Nanobody design against a DUF3788 family protein

How can a binder cover nonpolar side chains while accommodating the charged groups right beside them? That is the problem posed by this largely helical site on a DUF3788 family protein from Saprospiraceae bacterium, where phenylalanine, isoleucine and alanine lie among lysines and aspartates. All structures here are computed, and the effects on binding are estimates that no experiment has tested.

Target sequence: MSEEPVISVFQDKDQMPDAQGLKIQLEDTYAYWNNIHDFVLDHYPKAVELWSFFSKKYGWGYRLKDKRRAIIYLTPYSGYFVVTMLFGPRALASVYASDIDPWIKKTLEEGKQYPEGKVLRIPVKDATWLDSIKKLIAIKLAF

Starting nanobody: QVQLQESGGGLVQAGGSLRLSCAASGNTFSKTIFGWYRQAPGKEREFVAAILSDGSTLYADSVKGRFTISRDNAKNTVYLQMNSLKPEDTAVYYCASIVKGYWGQGTQVTVSS

Predicted starting complex, target first:
């Protein structure tokens, strides 16, 4: 369970989420979603936005990507969302070498090692991790 | 589109200071995230510092408190002020933007004891 992908609040394959539905589900945290979304597009305008229905189990997820990889995944829940990022070896080394919040380093250290790197999942229920997420995006975009 | 040119490297004694500059060309400087990376002989390129468009910063633990990254949007220039230099800071220093493939040519910093 703890290593399962996140499960979206949007479960209807035939109804791709729109801005209204997202705002209703995220409530106060909708502002943080937009802040992160706008940060990525302002700094990487080549990024492509994509809603995908991953399965009946996982529902609709949101990505900002380029042709090579996903930069960031956003998974909506009721009243919050989860940011998911994959860090390849060079980006991961930069995260560990940096002065980013120790909780992030500990979470990555304790996480499962995949051949392509490590996955970080951060629930965004308030502004606590917003600045750290932006710094992580900056590290990831360098690679 | 961003093109990057570093300058300000050189030879300095341990304990000394240098200021690196990275001149950036392009029309989106104020919205761009910049970073400094370095590569010592026989080692992998490593993160040194980053500055986000809102001015917030991130540093490698090995340089925090000694190095300061800054930006001057009027001059389209990013700086790395390096104080209390140590021989282990010897490396080629690269400026980078967040746009894939945009790295400067590098500037050599050599710190002698």
């Amino acid at each position: 369970m703890s290593e399962e992908p996140v499960i979206s609040v949007f479960q209807d394959k035939d109804q791709m989420p729109d801005a209204q539905g997202l705002k209703i589900q995220l409530e106060d945290t909708y502002a943080y979603w937009n802040n992160i979304h706008d940060f990525v597009l302002d700094h990487y305008p080549k990024a492509v936005e994509l809603w995908s229905f991953f399965s009946k189990k996982y529902g609709w997820g949101y990505r900002l990507k380029d042709k090579r990889r996903a930069i960031i995944y956003l998974t909506p829940y009721s009243g919050y969302f989860v940011v998911t990022m994959l860090f390849g070896p060079r980006a991961l080394a930069s995260v560990y070498a940096s002065d980013i919040d120790p909780w992030i380093k500990k979470t990555l250290e304790e996480g499962k090692q995949y051949p392509e790197g490590k996955v970080l999942r951060i629930p965004v229920k308030d502004a606590t991790w917003l600045d750290s997420i932006k710094k992580l995006i900056a590290i990831k975009l360098a690679f | 589109q961003v093109q990057l040119q570093e300058s300000g490297g050189g030879l300095v004694q341990a304990g000394g200071s240098l200021r690196l500059s990275c001149a950036a060309s392009g029309n989106t400087f104020s919205k761009t995230i910049f970073g400094w990376y370095r590569q010592a002989p026989g080692k992998e390129r490593e993160f040194v510092a980053a500055i986000l468009s809102d001015g917030s910063t991130l540093y490698a633990d090995s340089v925090k408190g000694r190095f300061t990254i800054s930006r001057d949007n009027a001059k389209n220039t990013v700086y790395l002020q390096m104080n209390s230099l140590k021989p282990e800071d010897t490396a080629v220093y690269y400026c980078a933007s967040i746009v894939k493939g945009y790295w400067g040519q590098g500037t050599q910093v050599t710190v002698s004891s």

Residues are numbered sequentially along each chain, without an antibody numbering scheme. Each design is made from the best one so far, called the reference, and compared with it.

1. Problem: Binder Y59, in the CDR2 loop, makes backbone hydrogen bonds to target D99. If Y59->N is made, does predicted binding suffer? Solution: No, it is predicted to hold about steady, and the reference stays. N59 keeps those bonds, probably because they need no particular side chain. Elsewhere, binder K31 loses its backbone hydrogen bond to target H43.

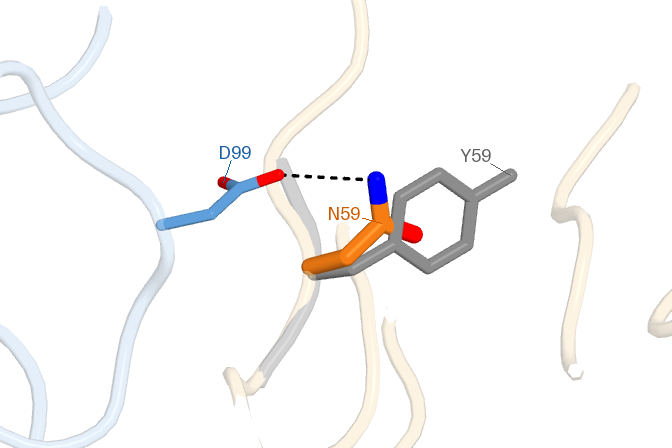
Y59->N beside target D99, with the old side chain gray, the new one orange and the target blue. Only one of the repeated predictions is pictured each time, with dashes for its possible hydrogen bonds; the description keeps to bonds found in a majority of the models.

2. Problem: Binder L58, in CDR2, rests against target S98, D99, I100, K135 and I139. How does predicted affinity change with L58->K? Solution: Predicted affinity falls sharply, and the replacement is dropped. The nanobody can no longer be placed reliably on the target. A likely reason is that lysine brings a positive charge against two isoleucines and close to another lysine.

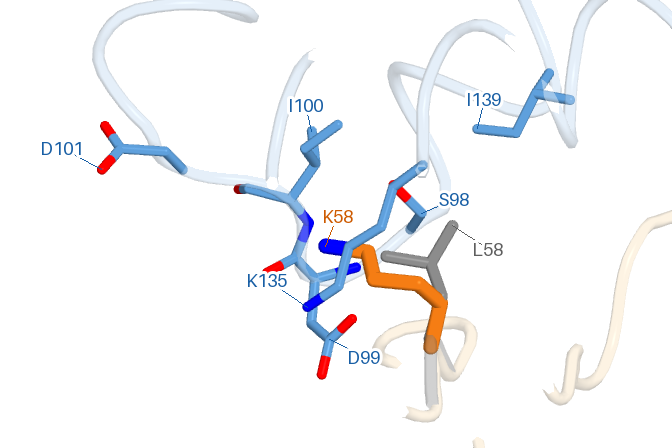
L58->K laid onto the reference pose, near target S98, D99, I100, K135 and I139.

3. Problem: Binder L58 has the same neighbors, while in CDR3, I98 touches target H43 and L141, and K100 lies against the like-charged target R68. Do L58->H, I98->N and K100->E together make a weaker binder? Solution: Yes, a far weaker one is predicted, and the reference stays. No dependable binding arrangement emerges. Making two nonpolar contact residues more polar may be costly, but no single replacement can be blamed.

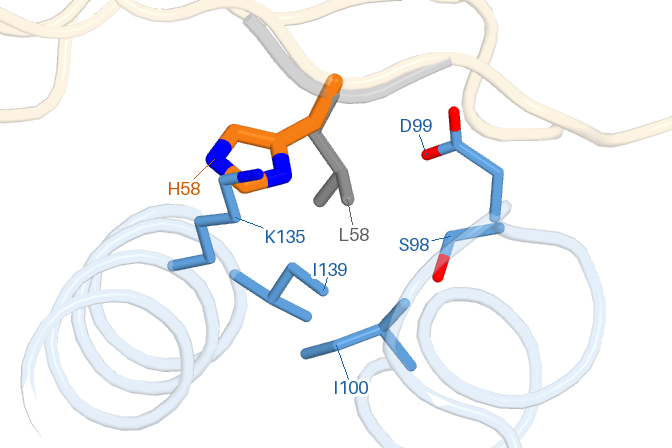
L58->H laid onto the reference pose, near target S98, D99, I100, K135 and I139.

4. Problem: Binder I98 sits against target H43 and L141. Would binding suffer with I98->Y? Solution: No, modeled binding is about the same, so I98 remains. Tyrosine keeps both neighbors and also reaches target Y44. There seems to be room for a ring here, but little reward for it.

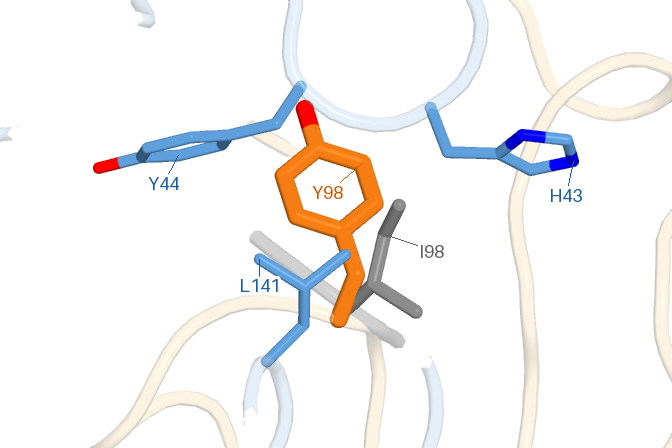
I98->Y with target H43, Y44 and L141.

5. Problem: Binder Y59 holds target D99 through backbone hydrogen bonds. What does Y59->M do to predicted affinity? Solution: Predicted affinity rises, and this design becomes the reference. The flexible, nonpolar methionine makes the same bonds as tyrosine and asparagine, so the contacts do not explain the gain.

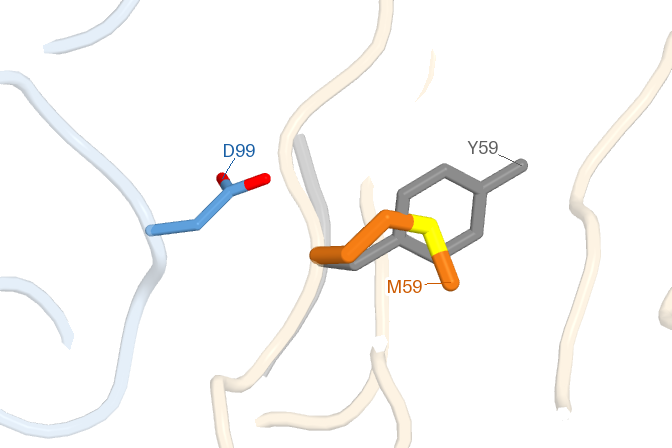
Y59->M with target D99.

6. Problem: Binder L58 still nestles among target S98, D99, I100, K135 and I139. Does L58->Y weaken the binder? Solution: Yes, it is predicted to be much weaker, and L58 is retained. The model finds no trustworthy placement. Tyrosine is uncharged, so charge cannot be the only hazard at this position; its large ring and hydroxyl probably fit poorly in a space that suits leucine.

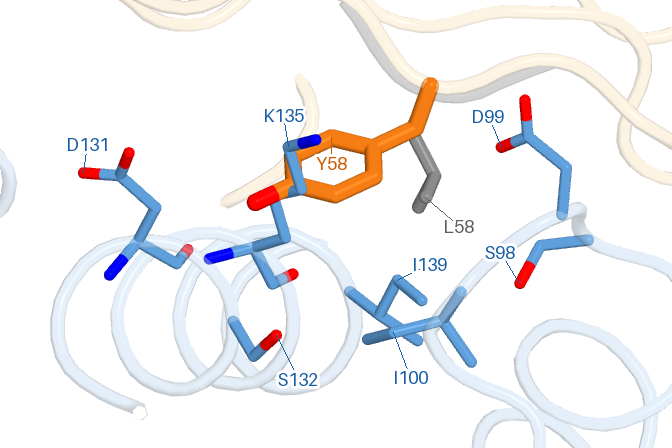
L58->Y laid onto the reference pose, with target residues including I100, D131, S132, K135 and I139.

7. Problem: Binder M59 forms the backbone hydrogen bonds to target D99. If M59->L is made, does binding suffer? Solution: Yes, computed binding suffers, and M59 stays. Leucine preserves the bonds, so the contacts leave the loss unexplained. Nonpolar character alone does not seem to account for methionine's advantage.

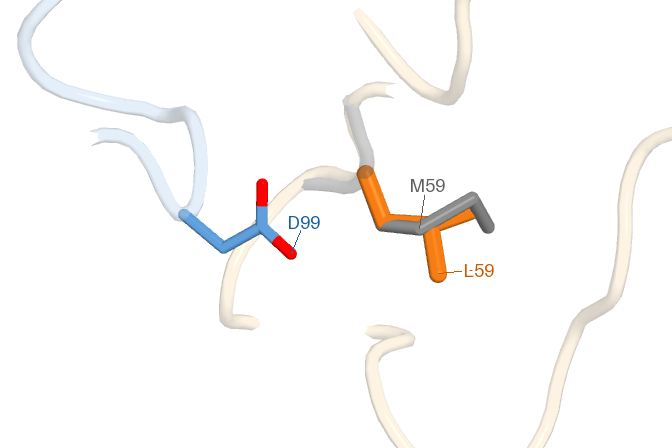
M59->L with target D99.

8. Problem: In the current reference, binder I98 touches target L141 and A142. How does predicted affinity respond to I98->V? Solution: Predicted affinity rises, and V98 joins M59 in the reference. Valine touches only target L141. Since the larger tyrosine adds contact without benefit, a compact nonpolar side chain may simply settle more easily here, though the contacts do not establish this.

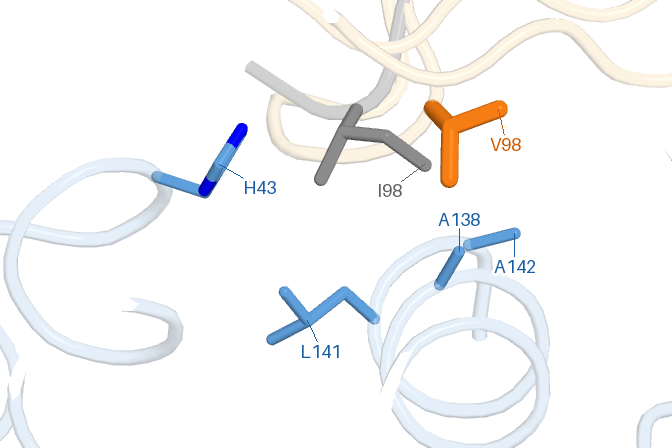
I98->V with target H43, A138, L141 and A142.

9. Problem: Binder L52, in CDR2, lies against target F39, K134 and K135. Is the binder weaker with L52->G? Solution: Yes, far weaker by prediction, so L52 stays. No reliable complex is obtained. Glycine removes the side chain that covers the phenylalanine ring and, presumably, the hydrocarbon stems of the lysines. It may also loosen the loop.

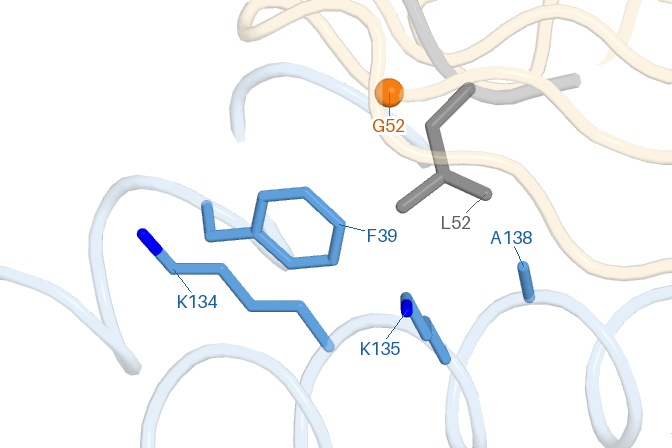
L52->G with target F39, K134, K135 and A138.

10. Problem: Binder S56, in CDR2, only grazes target K135. Would S56->L harm binding? Solution: No, predicted binding holds roughly steady, and the reference is unchanged. L56 meets target D131 and K134. Binder D54 gains a salt bridge to target K134, while binder L52 and V99 reach target A138 and L141, respectively. However, binder K31 loses its hydrogen bond to target H43, and binder F47 leaves target S94 and S98. The gains and losses may cancel.

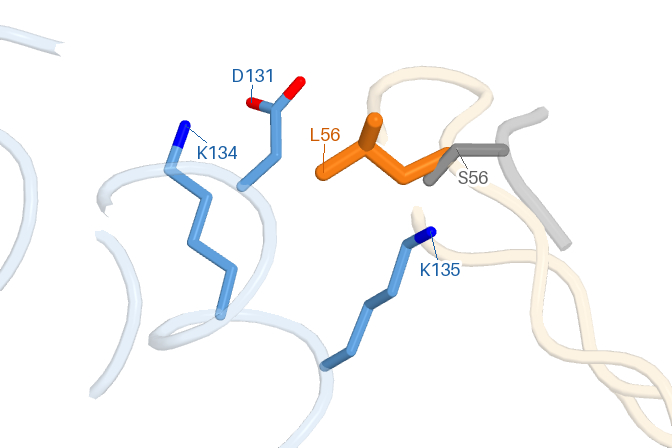
S56->L with target D131, K134 and K135.

11. Problem: Binder S53, in CDR2, touches target H43 and forms a hydrogen bond with it. What change in predicted affinity follows S53->Y? Solution: Predicted affinity drops steeply, and S53 is kept. Tyrosine still touches H43, and binder L58 picks up contact with target D99, but the hydrogen bond is gone. The long ring probably carries its hydroxyl beyond the spot that serine's occupies.

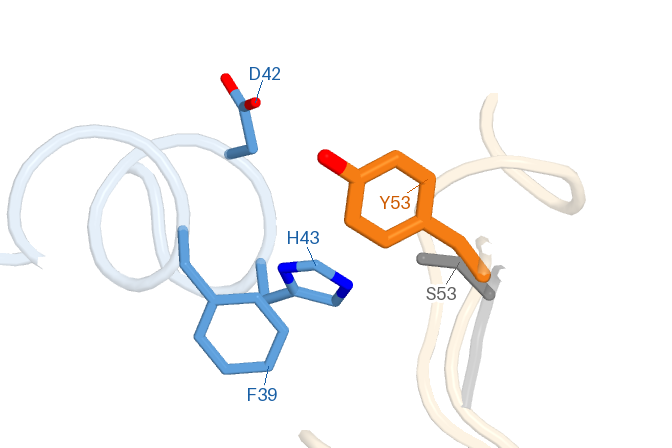
S53->Y with target F39, D42 and H43.

12. Problem: Binder L52 covers target F39, K134 and K135. Does L52->K give a weaker binder? Solution: Yes, a much weaker one is expected, and the reference stands. Its position on the target is uncertain. Lysine likely faces repulsion from the target lysines, and together with the glycine result this suggests a need for nonpolar bulk.

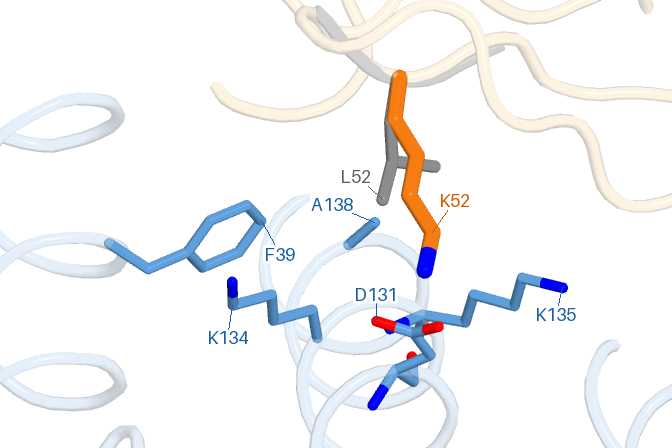
L52->K laid onto the reference pose, near target F39, D131, K134, K135 and A138.

13. Problem: Binder T57, in CDR2, makes a backbone hydrogen bond to target K135. If T57->W is made, does binding suffer? Solution: Yes, modeled binding declines, and T57 remains. The bond survives and binder L58 gains contact with target D99, so the contacts offer no clear cause. The bulky tryptophan itself finds no new partner on the target.

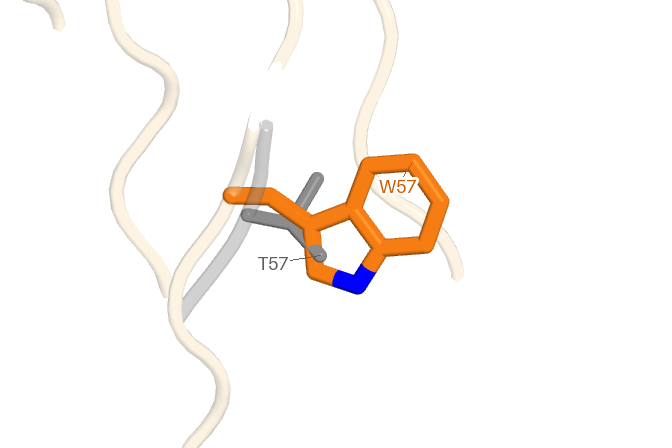
T57->W, with no target residue close enough to be drawn.

14. Problem: Binder V99, in CDR3, makes only glancing contact with target H43. How does V99->Y affect predicted affinity? Solution: Predicted affinity stays about level, and V99 is retained. Tyrosine rests against target P45. Aromatic rings often pair well with proline, but this contact may be too peripheral to matter.

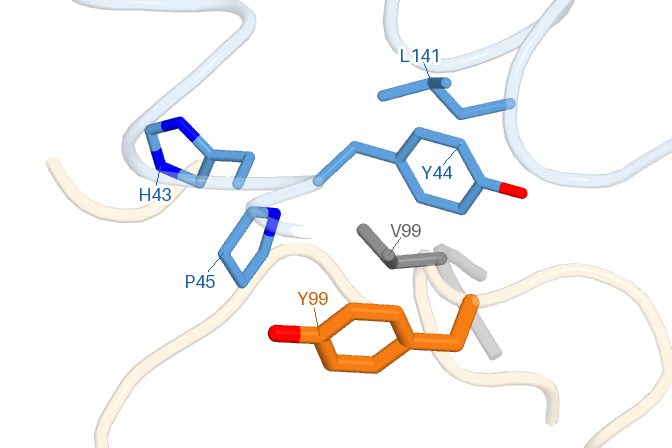
V99->Y with target H43, Y44, P45 and L141.

15. Problem: Binder S56 brushes target K135, binder L58 contacts target S98, I100, K135 and I139, and binder K100 now has no consistent partner. Do S56->L, L58->I and K100->E together weaken the binder? Solution: No, it is predicted to be far stronger, and all three replacements enter the reference. L56 lies against target D131, K134 and K135, I58 keeps target K135 and I139, and E100 has no lasting contact. Binder D54 gains a salt bridge to target K134, and binder L52 and M59 add packing against target A138 and D99, respectively. Binder F47 leaves target S94 and S98, and binder K64 loses its salt bridge to target D99. A closer fit of CDR2 around the target lysines may help, as may a less positive overall charge. S56->L alone makes little difference, so the gain appears to need at least one of the other replacements, whose effects cannot be separated.

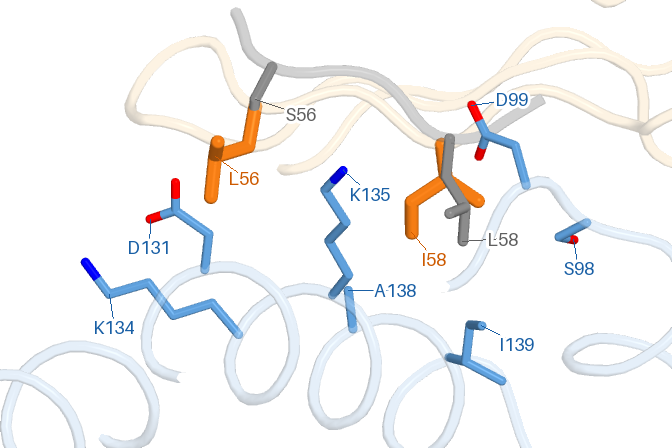
L58->I and S56->L with target residues including D131, K134, K135, A138 and I139.

Design 15 is the best overall. It carries S56->L, L58->I, Y59->M, I98->V and K100->E, has a confidently modeled interface, and is predicted to bind far better than the starting nanobody.

Final nanobody: QVQLQESGGGLVQAGGSLRLSCAASGNTFSKTIFGWYRQAPGKEREFVAAILSDGLTIMADSVKGRFTISRDNAKNTVYLQMNSLKPEDTAVYYCASVVEGYWGQGTQVTVSS

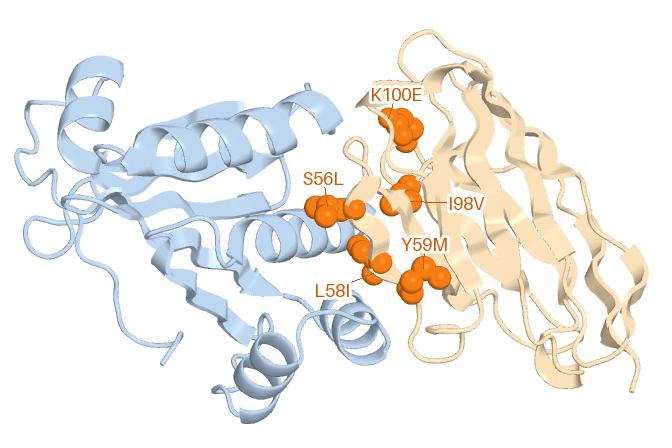
The whole final complex, with the target pale blue, the binder pale orange and the side chains that differ from the start as orange spheres.

The predictions favor a binder whose CDR2 carries most of the interface. It presents medium-sized aliphatic side chains: leucine at 52 against target F39, K134, K135 and A138, and leucine or isoleucine at 58 against target K135 and I139. Leucine at 56 extends this surface, although it brings no clear benefit alone.

Polar contacts surround that patch. The models favor a small hydrogen-bonding serine at binder position 53, facing target H43. Binder D54 and framework D61 form salt bridges with target K134 and K105, while binder residues 57, 59 and 61 make backbone hydrogen bonds to target K135, D99 and A97, respectively. Of the side chains tried, methionine is preferred at binder position 59 and compact valine at 98, near target L141 and A142.

On the binder, the predictions disfavor lysine at 52 or 58, glycine at 52, tyrosine at 53 or 58, tryptophan at 57, and leucine in place of methionine at 59. Tyrosine at 98 or 99 is tolerated, but its extra contact brings no predicted gain.